Side-chain substitutions in a minibinder against Tigger transposable element-derived protein 4

The starting design was a 66-residue minibinder that laid two helices against Tigger transposable element-derived protein 4 from Aphidinae, or possibly a single domain of that protein.

Target sequence: MSLKRKLVTLTIAEKVNIISEVTKSGKQKNEIAKQFNIPPSTLSTILKNKDDILQKYKTNKGSTKRVKISEYPDIEVSLLNWFIQCRDLNILLNGPILKEKAEFFATKLGHKQFKASQGWLSNWKN

Starting binder sequence: SSAELDREFAEETEEFIEEIARLNARIAAAEGRDPELVRRLRREKRRVIRELREYLREYLRLKAAQ

Modelled complex:
């Protein structure tokens, strides 16, 4: 299965858009699946879980409003990606290694003043 | 396959990180000179970061399904 950006990830917002199109258009499910370039089984699952998806959309917007703004979100996601790759390879990671890699990404991303403190690392883990 | 999934994950993620680095460079170059461009670039950066987080989440879902 391809992980290409557009075809792999369906956000809650994209699922809500698909649900809206089904409701508005009156088109058959197979036509809507073609329009959104998703398998018909995926569309059926989305519609089966319609109420849950809509509730999550409302809840996630509320939760997002209360989420604290991260100072270095690009470093955080880069470190997470690398961490996942290391775990897939069964590589043991410790705090000093994580701090070193976070500072590597900081340099790559152009954050010259970033220091990977213990507090920063603790927050990233959570 | 699992190996193909992992390879695509690493390749696509590298592209995301390089795009963010390019946006950071453009923001730095425009800072203090073109506030409207800086605002647009920061908005685009937030969007790309969000897309990368969603991509990581989907990767984990696919791995768990195997």
């Amino acid at each position: 299965m391809s992980l290409k950006r557009k075809l792999v990830t369906l956000t809650i917002a994209e699922k809500v858009n698909i649900i809206s199109e089904v409701t508005k258009s009156g088109k058959q499910k197979n036509e809507i699946a073609k329009q959104f370039n998703i398998p018909p089984s995926t569309l059926s699952t989305i519609l089966k879980n319609k109420d849950d998806i809509l509730q999550k959309y409302k809840t996630n917007k509320g939760s997002t409003k209360r989420v604290k703004i991260s100072e270095y979100p690009d470093i955080e996601v880069s470190l997470l990606n690398w961490f996942i790759q290391c775990r897939d390879l069964n590589i043991l990671l410790n705090g000093p290694i994580l701090k070193e890699k976070a500072e590597f990404f900081a340099t790559k991303l152009g954050h010259k003043q970033f220091k990977a403190s213990q507090g920063w690392l603790s927050n990233w883990k959570n | 396959s699992s190996a193909e999934l992992d390879r695509e994950f690493a390749e696509e993620t590298e592209e995301f990180i390089e795009e963010i680095a390019r946006l950071n460079a453009r923001i730095a170059a425009a800072e203090g000179r073109d506030p409207e461009l800086v605002r647009r670039l920061r908005r685009e950066k937030r969007r790309v970061i969000r897309e990368l987080r969603e991509y990581l989440r989907e990767y984990l879902r696919l791995k768990a399904a195997q």

Both binder helices ran along the target's helical stretch from Pro73 to Asp88. The first also reached the target's Lys108 and Leu109, and both touched its N-terminal segment. All structures and effects described here came from computation, and none was measured experimentally. Each design was made from the best one so far, the incumbent, and compared with it. Substitutions always refer to binder residues.

Lys45Ser/Arg53Thr, in the second helix, gave a poorer predicted binder. Lys45 had formed a salt bridge with the target's Asp74, while Arg53 had paired with its Glu76 and rested against Val77. The variant could not be placed reliably. Short, neutral side chains probably served this acidic patch less well, although the two effects could not be separated.

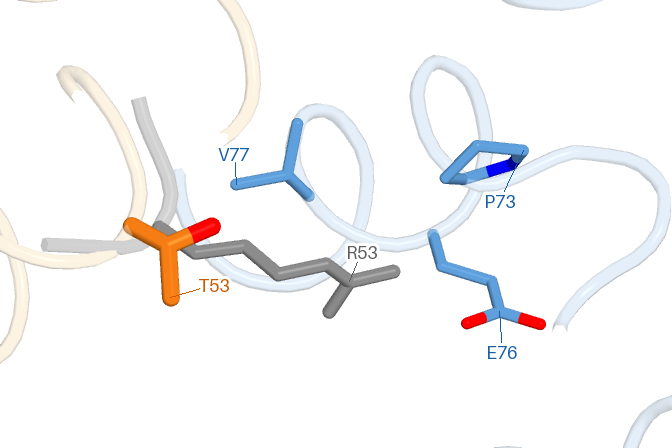
Arg53Thr beside the target's Pro73, Glu76 and Val77, with the old side chain in gray, the new one in orange and target residues in blue. Dashes in these pictures mark polar contacts in a single prediction; the discussion ignores those that don't recur across predictions.

With Glu14Phe, in the first helix, predicted affinity decreased. The glutamate had made a salt bridge with the target's Lys108, which an uncharged aromatic ring cannot do. That loss was a plausible cause, but no dependable model of the complex emerged to confirm it.

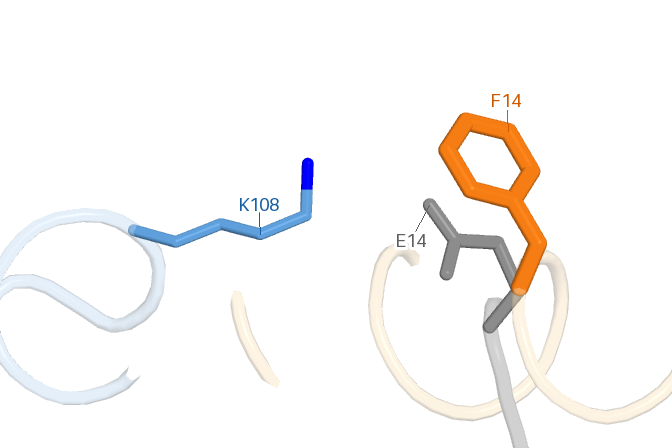
Glu14Phe and the target's Lys108.

Ile17Leu/Ile49Met made the modelled interface deteriorate sharply. Ile17, in the first helix, had touched the target's Ser78 and Lys108, and Ile49, in the second, its Pro73 and Asp74. The new contacts were uncertain. Since both replacements were hydrophobic, shape may have mattered at one or both sites.

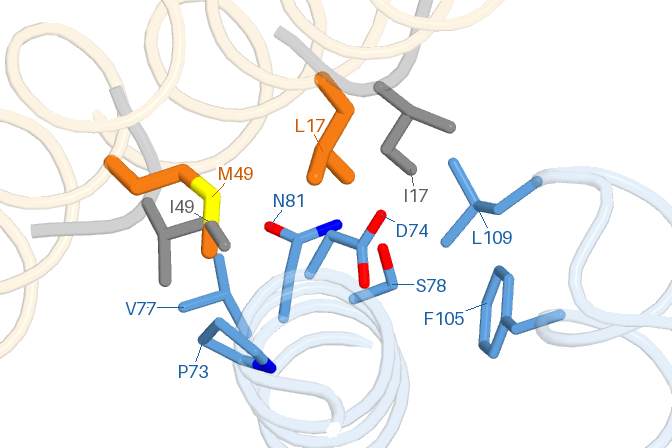
Ile17Leu/Ile49Met among the target's Pro73, Asp74, Val77, Ser78, Asn81, Phe105 and Leu109.

Leu56Phe produced a much poorer predicted binder. From the second helix, the leucine had lain against the target's Leu80 and Asn81. The variant had no trustworthy placement, perhaps because a rigid ring was too bulky for that space.

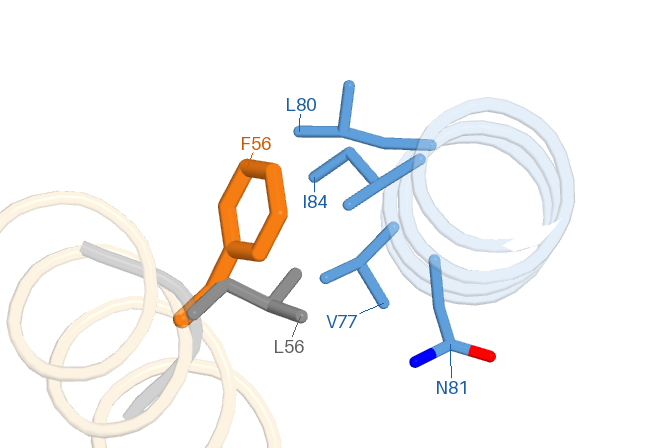
Leu56Phe laid onto the earlier design's pose, with the target's Val77, Leu80, Asn81 and Ile84.

Leu56Ile increased predicted affinity and became the incumbent. Isoleucine kept the contact with the target's Asn81 but not, in this model, with Leu80, so the contacts did not explain the gain. It has the volume of leucine but branches nearer the backbone, and that compact shape may have fitted better than either leucine or phenylalanine.

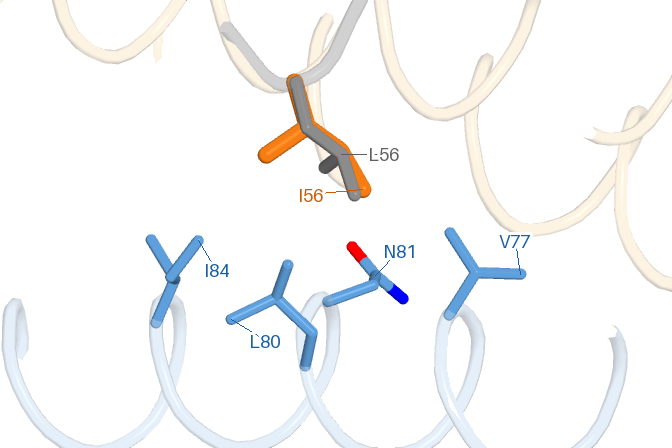
Leu56Ile with the target's Val77, Leu80, Asn81 and Ile84.

Asn24Asp, in the first helix, lowered predicted affinity greatly. The asparagine had hydrogen-bonded to the target's Asp74 and to the backbone of its Leu109. Aspartate is almost the same size, but it lacks the amide hydrogens to donate and would bring a negative charge near Asp74. Either could explain why the variant found no convincing position.

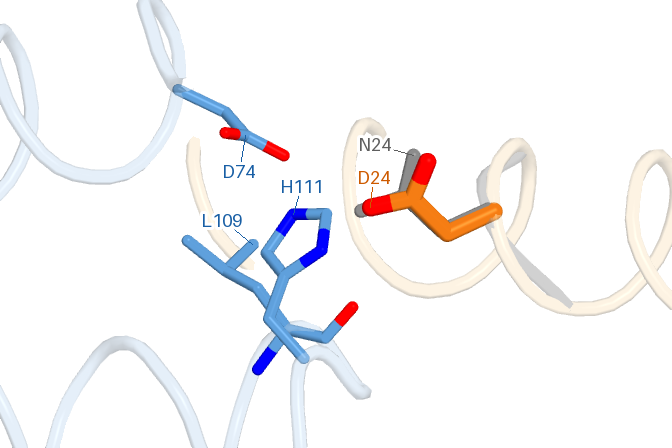
Asn24Asp laid onto the earlier design's pose, with the target's Asp74, Leu109 and His111.

The modelled interface deteriorated markedly with Phe9Tyr/Leu60Tyr. In the first helix, Tyr9 preserved the phenylalanine's contacts with the target's Asn81 and Gln85 and added a hydrogen bond to Asn81. In the second, Tyr60 failed to maintain the leucine's contact with the target's Ile84. This cast suspicion on position 60, without clearing position 9.

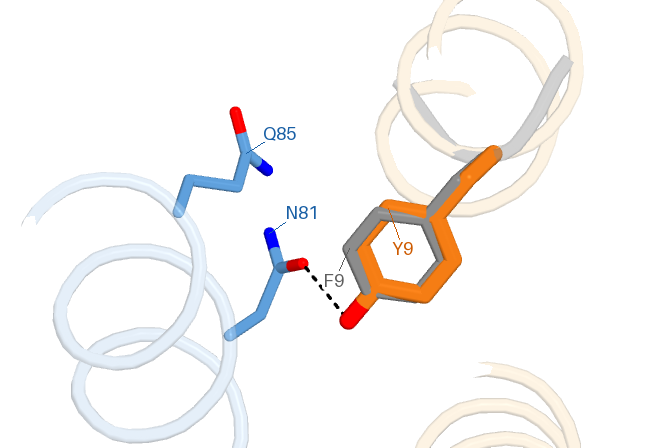
Phe9Tyr with the target's Asn81 and Gln85, the old binder laid onto the new pose.

Leu60Phe alone was a far poorer predicted binder. The ring still touched the target's Ile84, and the binder's Thr13 even gained a hydrogen bond to the target's Gln85, so the contacts offered no clear cause. Together with the tyrosine variant, the result suggested that an aromatic ring suited this site less well than leucine.

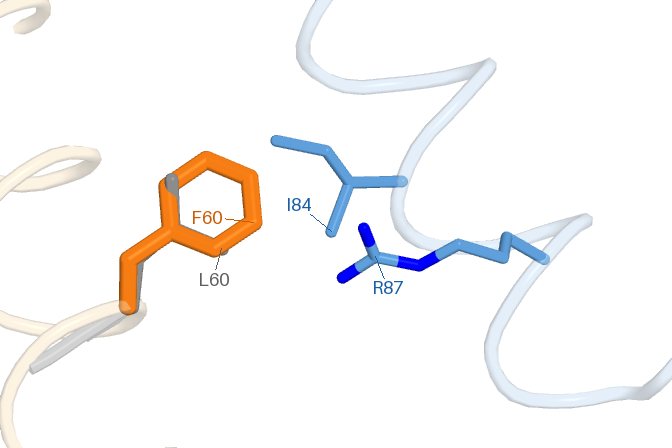
Leu60Phe with the target's Ile84 and Arg87, the old binder laid onto the new pose.

With Leu52Phe, in the second helix, the modelled interface improved, and the substitution was carried forward. Leucine had reached only the target's Val77, whereas phenylalanine extended to Asn81 as well. These residues lie a helical turn apart, and a broad ring could apparently cover the surface between them.

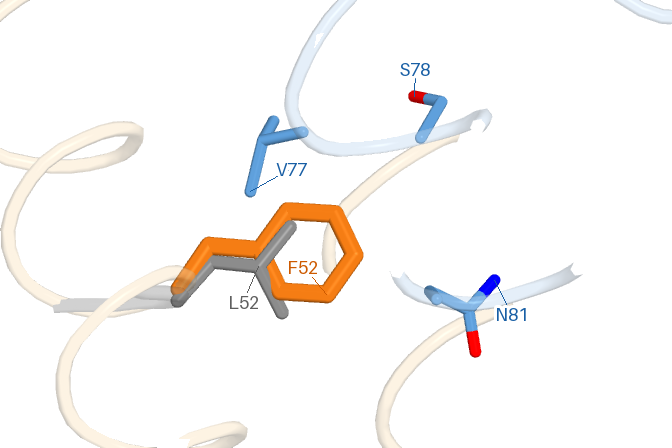
Leu52Phe with the target's Val77, Ser78 and Asn81.

Tyr55Phe, also in the second helix, caused a large decrease in predicted affinity. Tyr55 had touched the target's Leu3 in the starting design, but neither the incumbent's tyrosine nor the new phenylalanine held a persistent target contact. The missing hydroxyl seemed to matter, though these models did not show why.

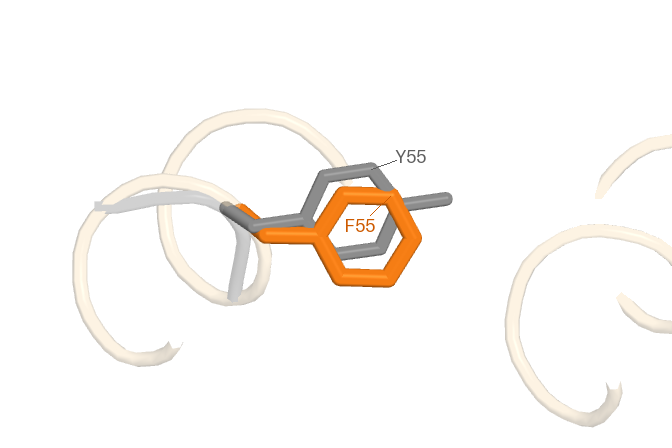
Tyr55Phe, with no target residue close enough to be drawn.

Ile20Asn yielded a much poorer predicted binder. This first-helix isoleucine had nestled against the target's Asp74 and Leu109, and the variant's placement was unresolved. A polar amide was probably an inadequate substitute for a branched hydrocarbon beside Leu109, and asparagine also favors helices less.

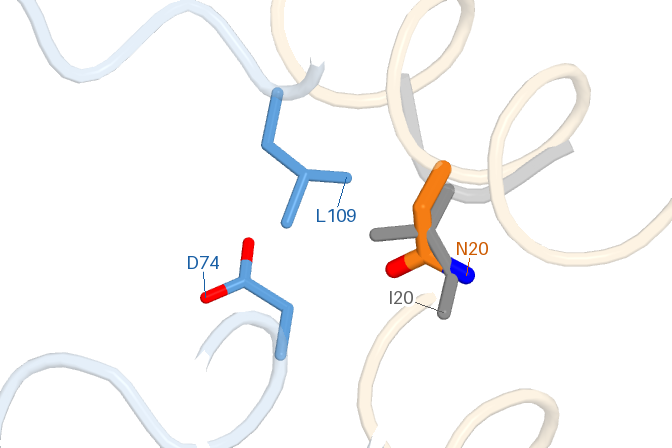
Ile20Asn laid onto the earlier design's pose, with the target's Asp74 and Leu109.

Thr13Ser/Lys45His was a better predicted binder and took over as the incumbent. In the first helix, Ser13 kept the threonine's hydrogen bond to the target's Asn81 but gave up its packing there. His45 stayed against the target's Asp74, with a hydrogen bond in place of the lysine's salt bridge. The binder's Ala21 lost touch with the target's Leu109. Neither substitution could be credited alone, but a salt bridge to Asp74 appeared dispensable when another polar contact replaced it.

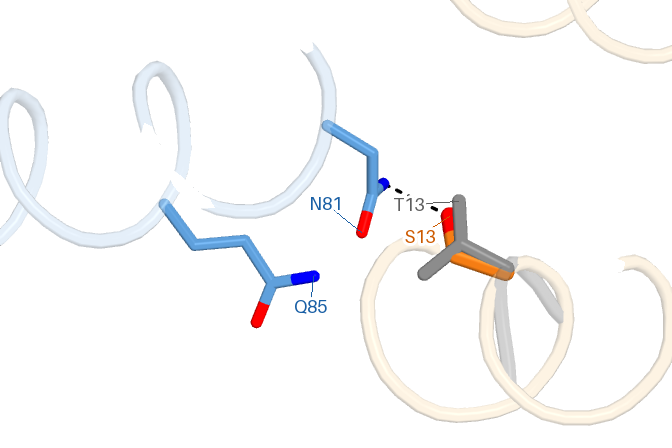
Thr13Ser with the target's Asn81 and Gln85, the old binder laid onto the new pose.

Glu18Ile, in the first helix, made the modelled interface deteriorate severely. In the incumbent, Glu18 had formed a salt bridge with the target's Lys108. Isoleucine found no lasting partner, and the binder shifted on the target. Trading an acid for a hydrophobic group near that lysine may have unsettled the whole arrangement.

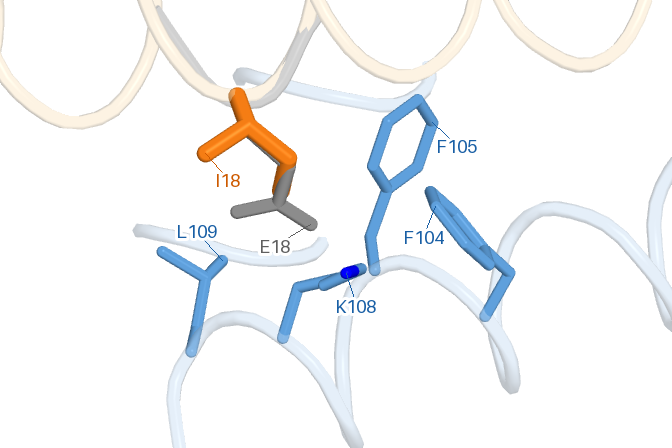
Glu18Ile with the target's Phe104, Phe105, Lys108 and Leu109, the old binder laid onto the new pose.

Predicted affinity decreased with Phe52Ala. Where the ring had covered the target's Val77 and Asn81, the methyl group only grazed Val77. The binder's Ser13 settled against Asn81, while its Glu14 lost the salt bridge to the target's Lys108. The result supported the idea that position 52 needed bulk.

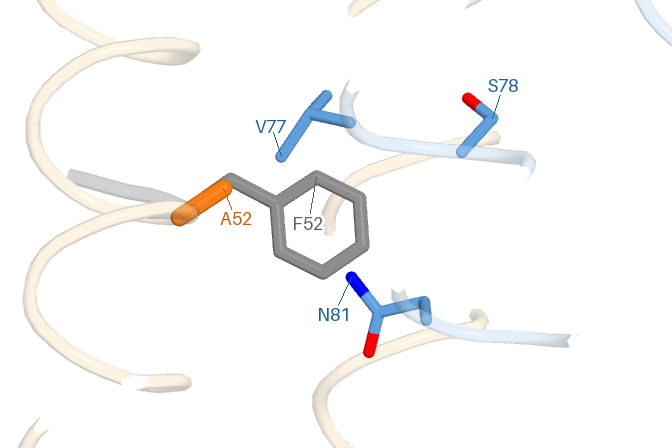
Phe52Ala with the target's Val77, Ser78 and Asn81.

Glu18Asp/Phe52Trp improved the modelled interface, and both substitutions entered the incumbent. Tryptophan retained the contacts with the target's Val77 and Asn81, added Ser78, and hydrogen-bonded to Asn81, as its indole NH allows. Asp18 kept the negative charge but had no consistent target contact, so losing the glutamate's salt bridge was tolerable in this setting. Elsewhere, the binder's Ser13 exchanged its hydrogen bond to Asn81 for packing, and its Ile17 and Tyr59 lost contact with the target's Ser78 and Leu3, respectively. Tryptophan was the likelier source of the gain, but the pair did not prove it.

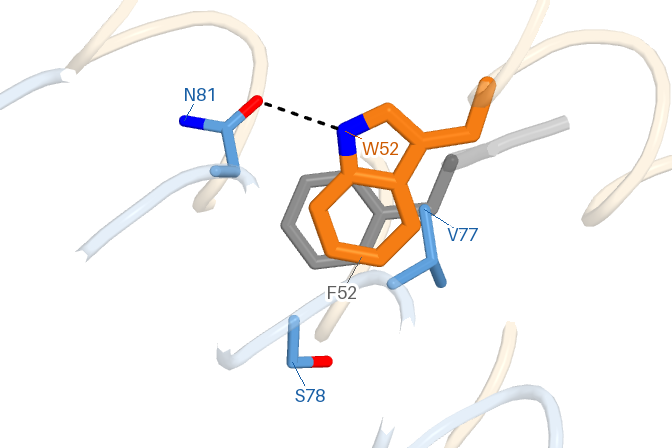
Phe52Trp with the target's Val77, Ser78 and Asn81.

Trp52Leu, which restored the original residue, gave a poorer predicted binder. Leucine again reached only the target's Val77. The binder's Ser13 reverted from packing to hydrogen bonding with Asn81, its Ile17 moved from the target's Phe105 to Ser78, and its Phe9 lost the target's Ile84. Even a new salt bridge between Asp18 and the target's Lys108 did not compensate. This comparison isolated tryptophan's advantage over leucine, though not over phenylalanine.

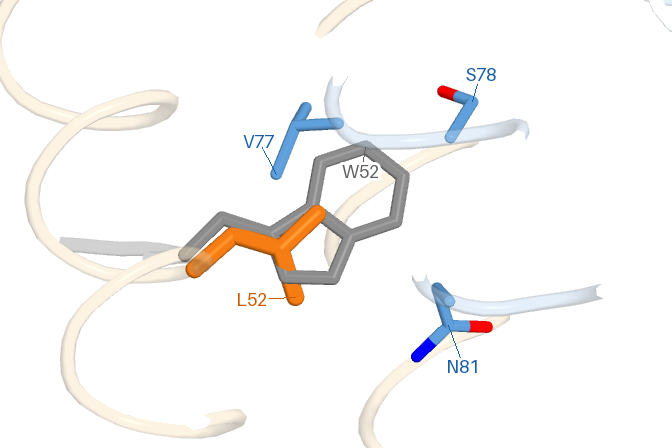
Trp52Leu with the target's Val77, Ser78 and Asn81.

Ile49Leu left predicted affinity essentially unchanged, and the incumbent stayed. Leucine kept the contacts with the target's Pro73 and Asp74 and added Val77, while the binder's Arg53 lost its salt bridge to the target's Glu76. The gain and the loss may have cancelled.

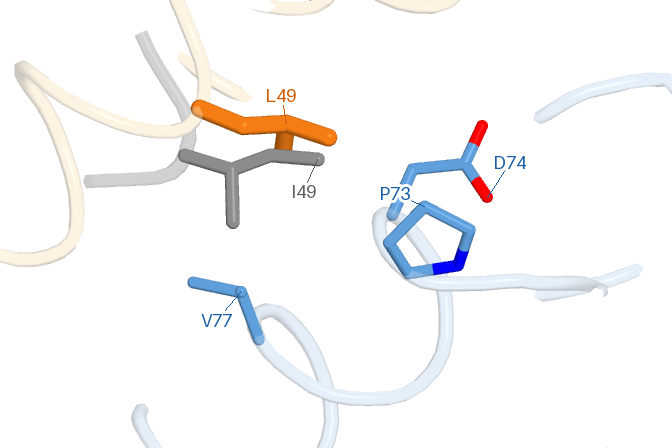
Ile49Leu with the target's Pro73, Asp74 and Val77.

With Ile20Tyr/Glu44Lys, predicted affinity decreased steeply. Ile20 had sat against the target's Asp74 and Leu109, whereas Glu44, in the second helix, had made no regular target contact. The variant could not be positioned with any certainty. Tyrosine may have been too large for a site that had also disfavored asparagine, but the charge reversal at position 44 could have contributed.

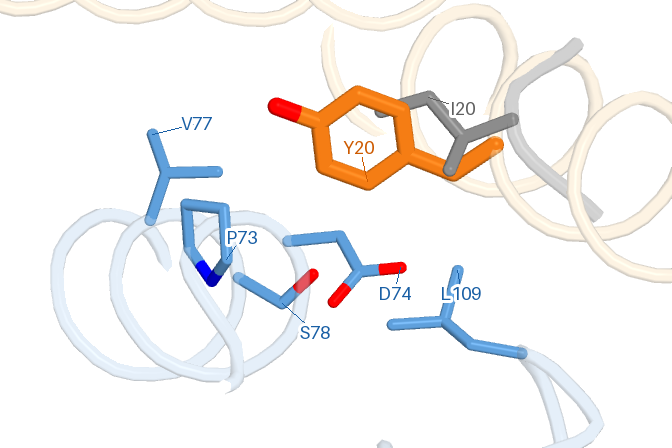
Ile20Tyr laid onto the earlier design's pose, with the target's Pro73, Asp74, Val77, Ser78 and Leu109.

The best design overall carried Thr13Ser/Glu18Asp/Lys45His/Leu52Trp/Leu56Ile. It was a far better predicted binder than the starting design, and its interface was modelled with confidence.

Final binder sequence: SSAELDREFAEESEEFIDEIARLNARIAAAEGRDPELVRRLRREHRRVIREWREYIREYLRLKAAQ

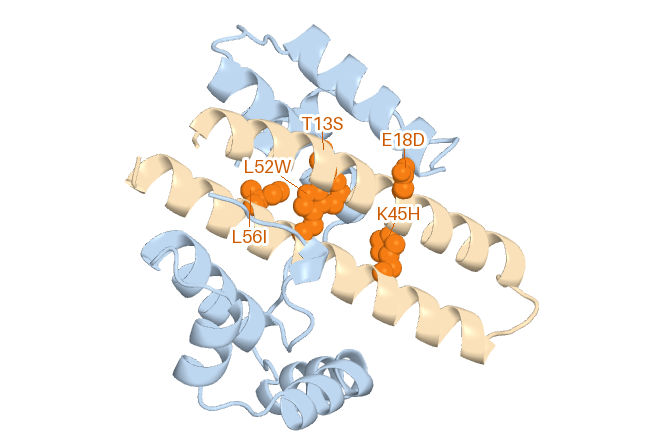
The whole final complex, with the target in pale blue, the binder in pale orange and side chains that differ from the start as orange spheres.

At the center of the interface, the predictions favored a large aromatic residue at binder position 52, with tryptophan covering the target's Val77, Ser78 and Asn81 and hydrogen-bonding to Asn81. Around it they favored branched aliphatic side chains: isoleucine at 56 against the target's Leu80 and Asn81, leucine at 60 against Ile84, isoleucine at 20 against Asp74 and Leu109, and isoleucine or leucine at 49 against Pro73 and Asp74. The binder's Phe9, Ser13 and Ile17 completed this surface, although none was tested alone.

Among polar contacts, the predictions favored hydrogen-bond donors facing the target's Asp74, supplied by the binder's Asn24 and His45, and acidic residues at binder positions 14 and 18 near the target's Lys108. The best design also kept Arg53 paired with the target's Glu76, and its Tyr55 hydrogen-bonded to the backbone of the target's Leu3, a possible reason for retaining that hydroxyl. The predictions argued against aromatic rings at binder positions 56 and 60, smaller side chains at 52, asparagine and possibly tyrosine at 20, a negative charge at 24, hydrophobic residues at 14 or 18, and phenylalanine at 55.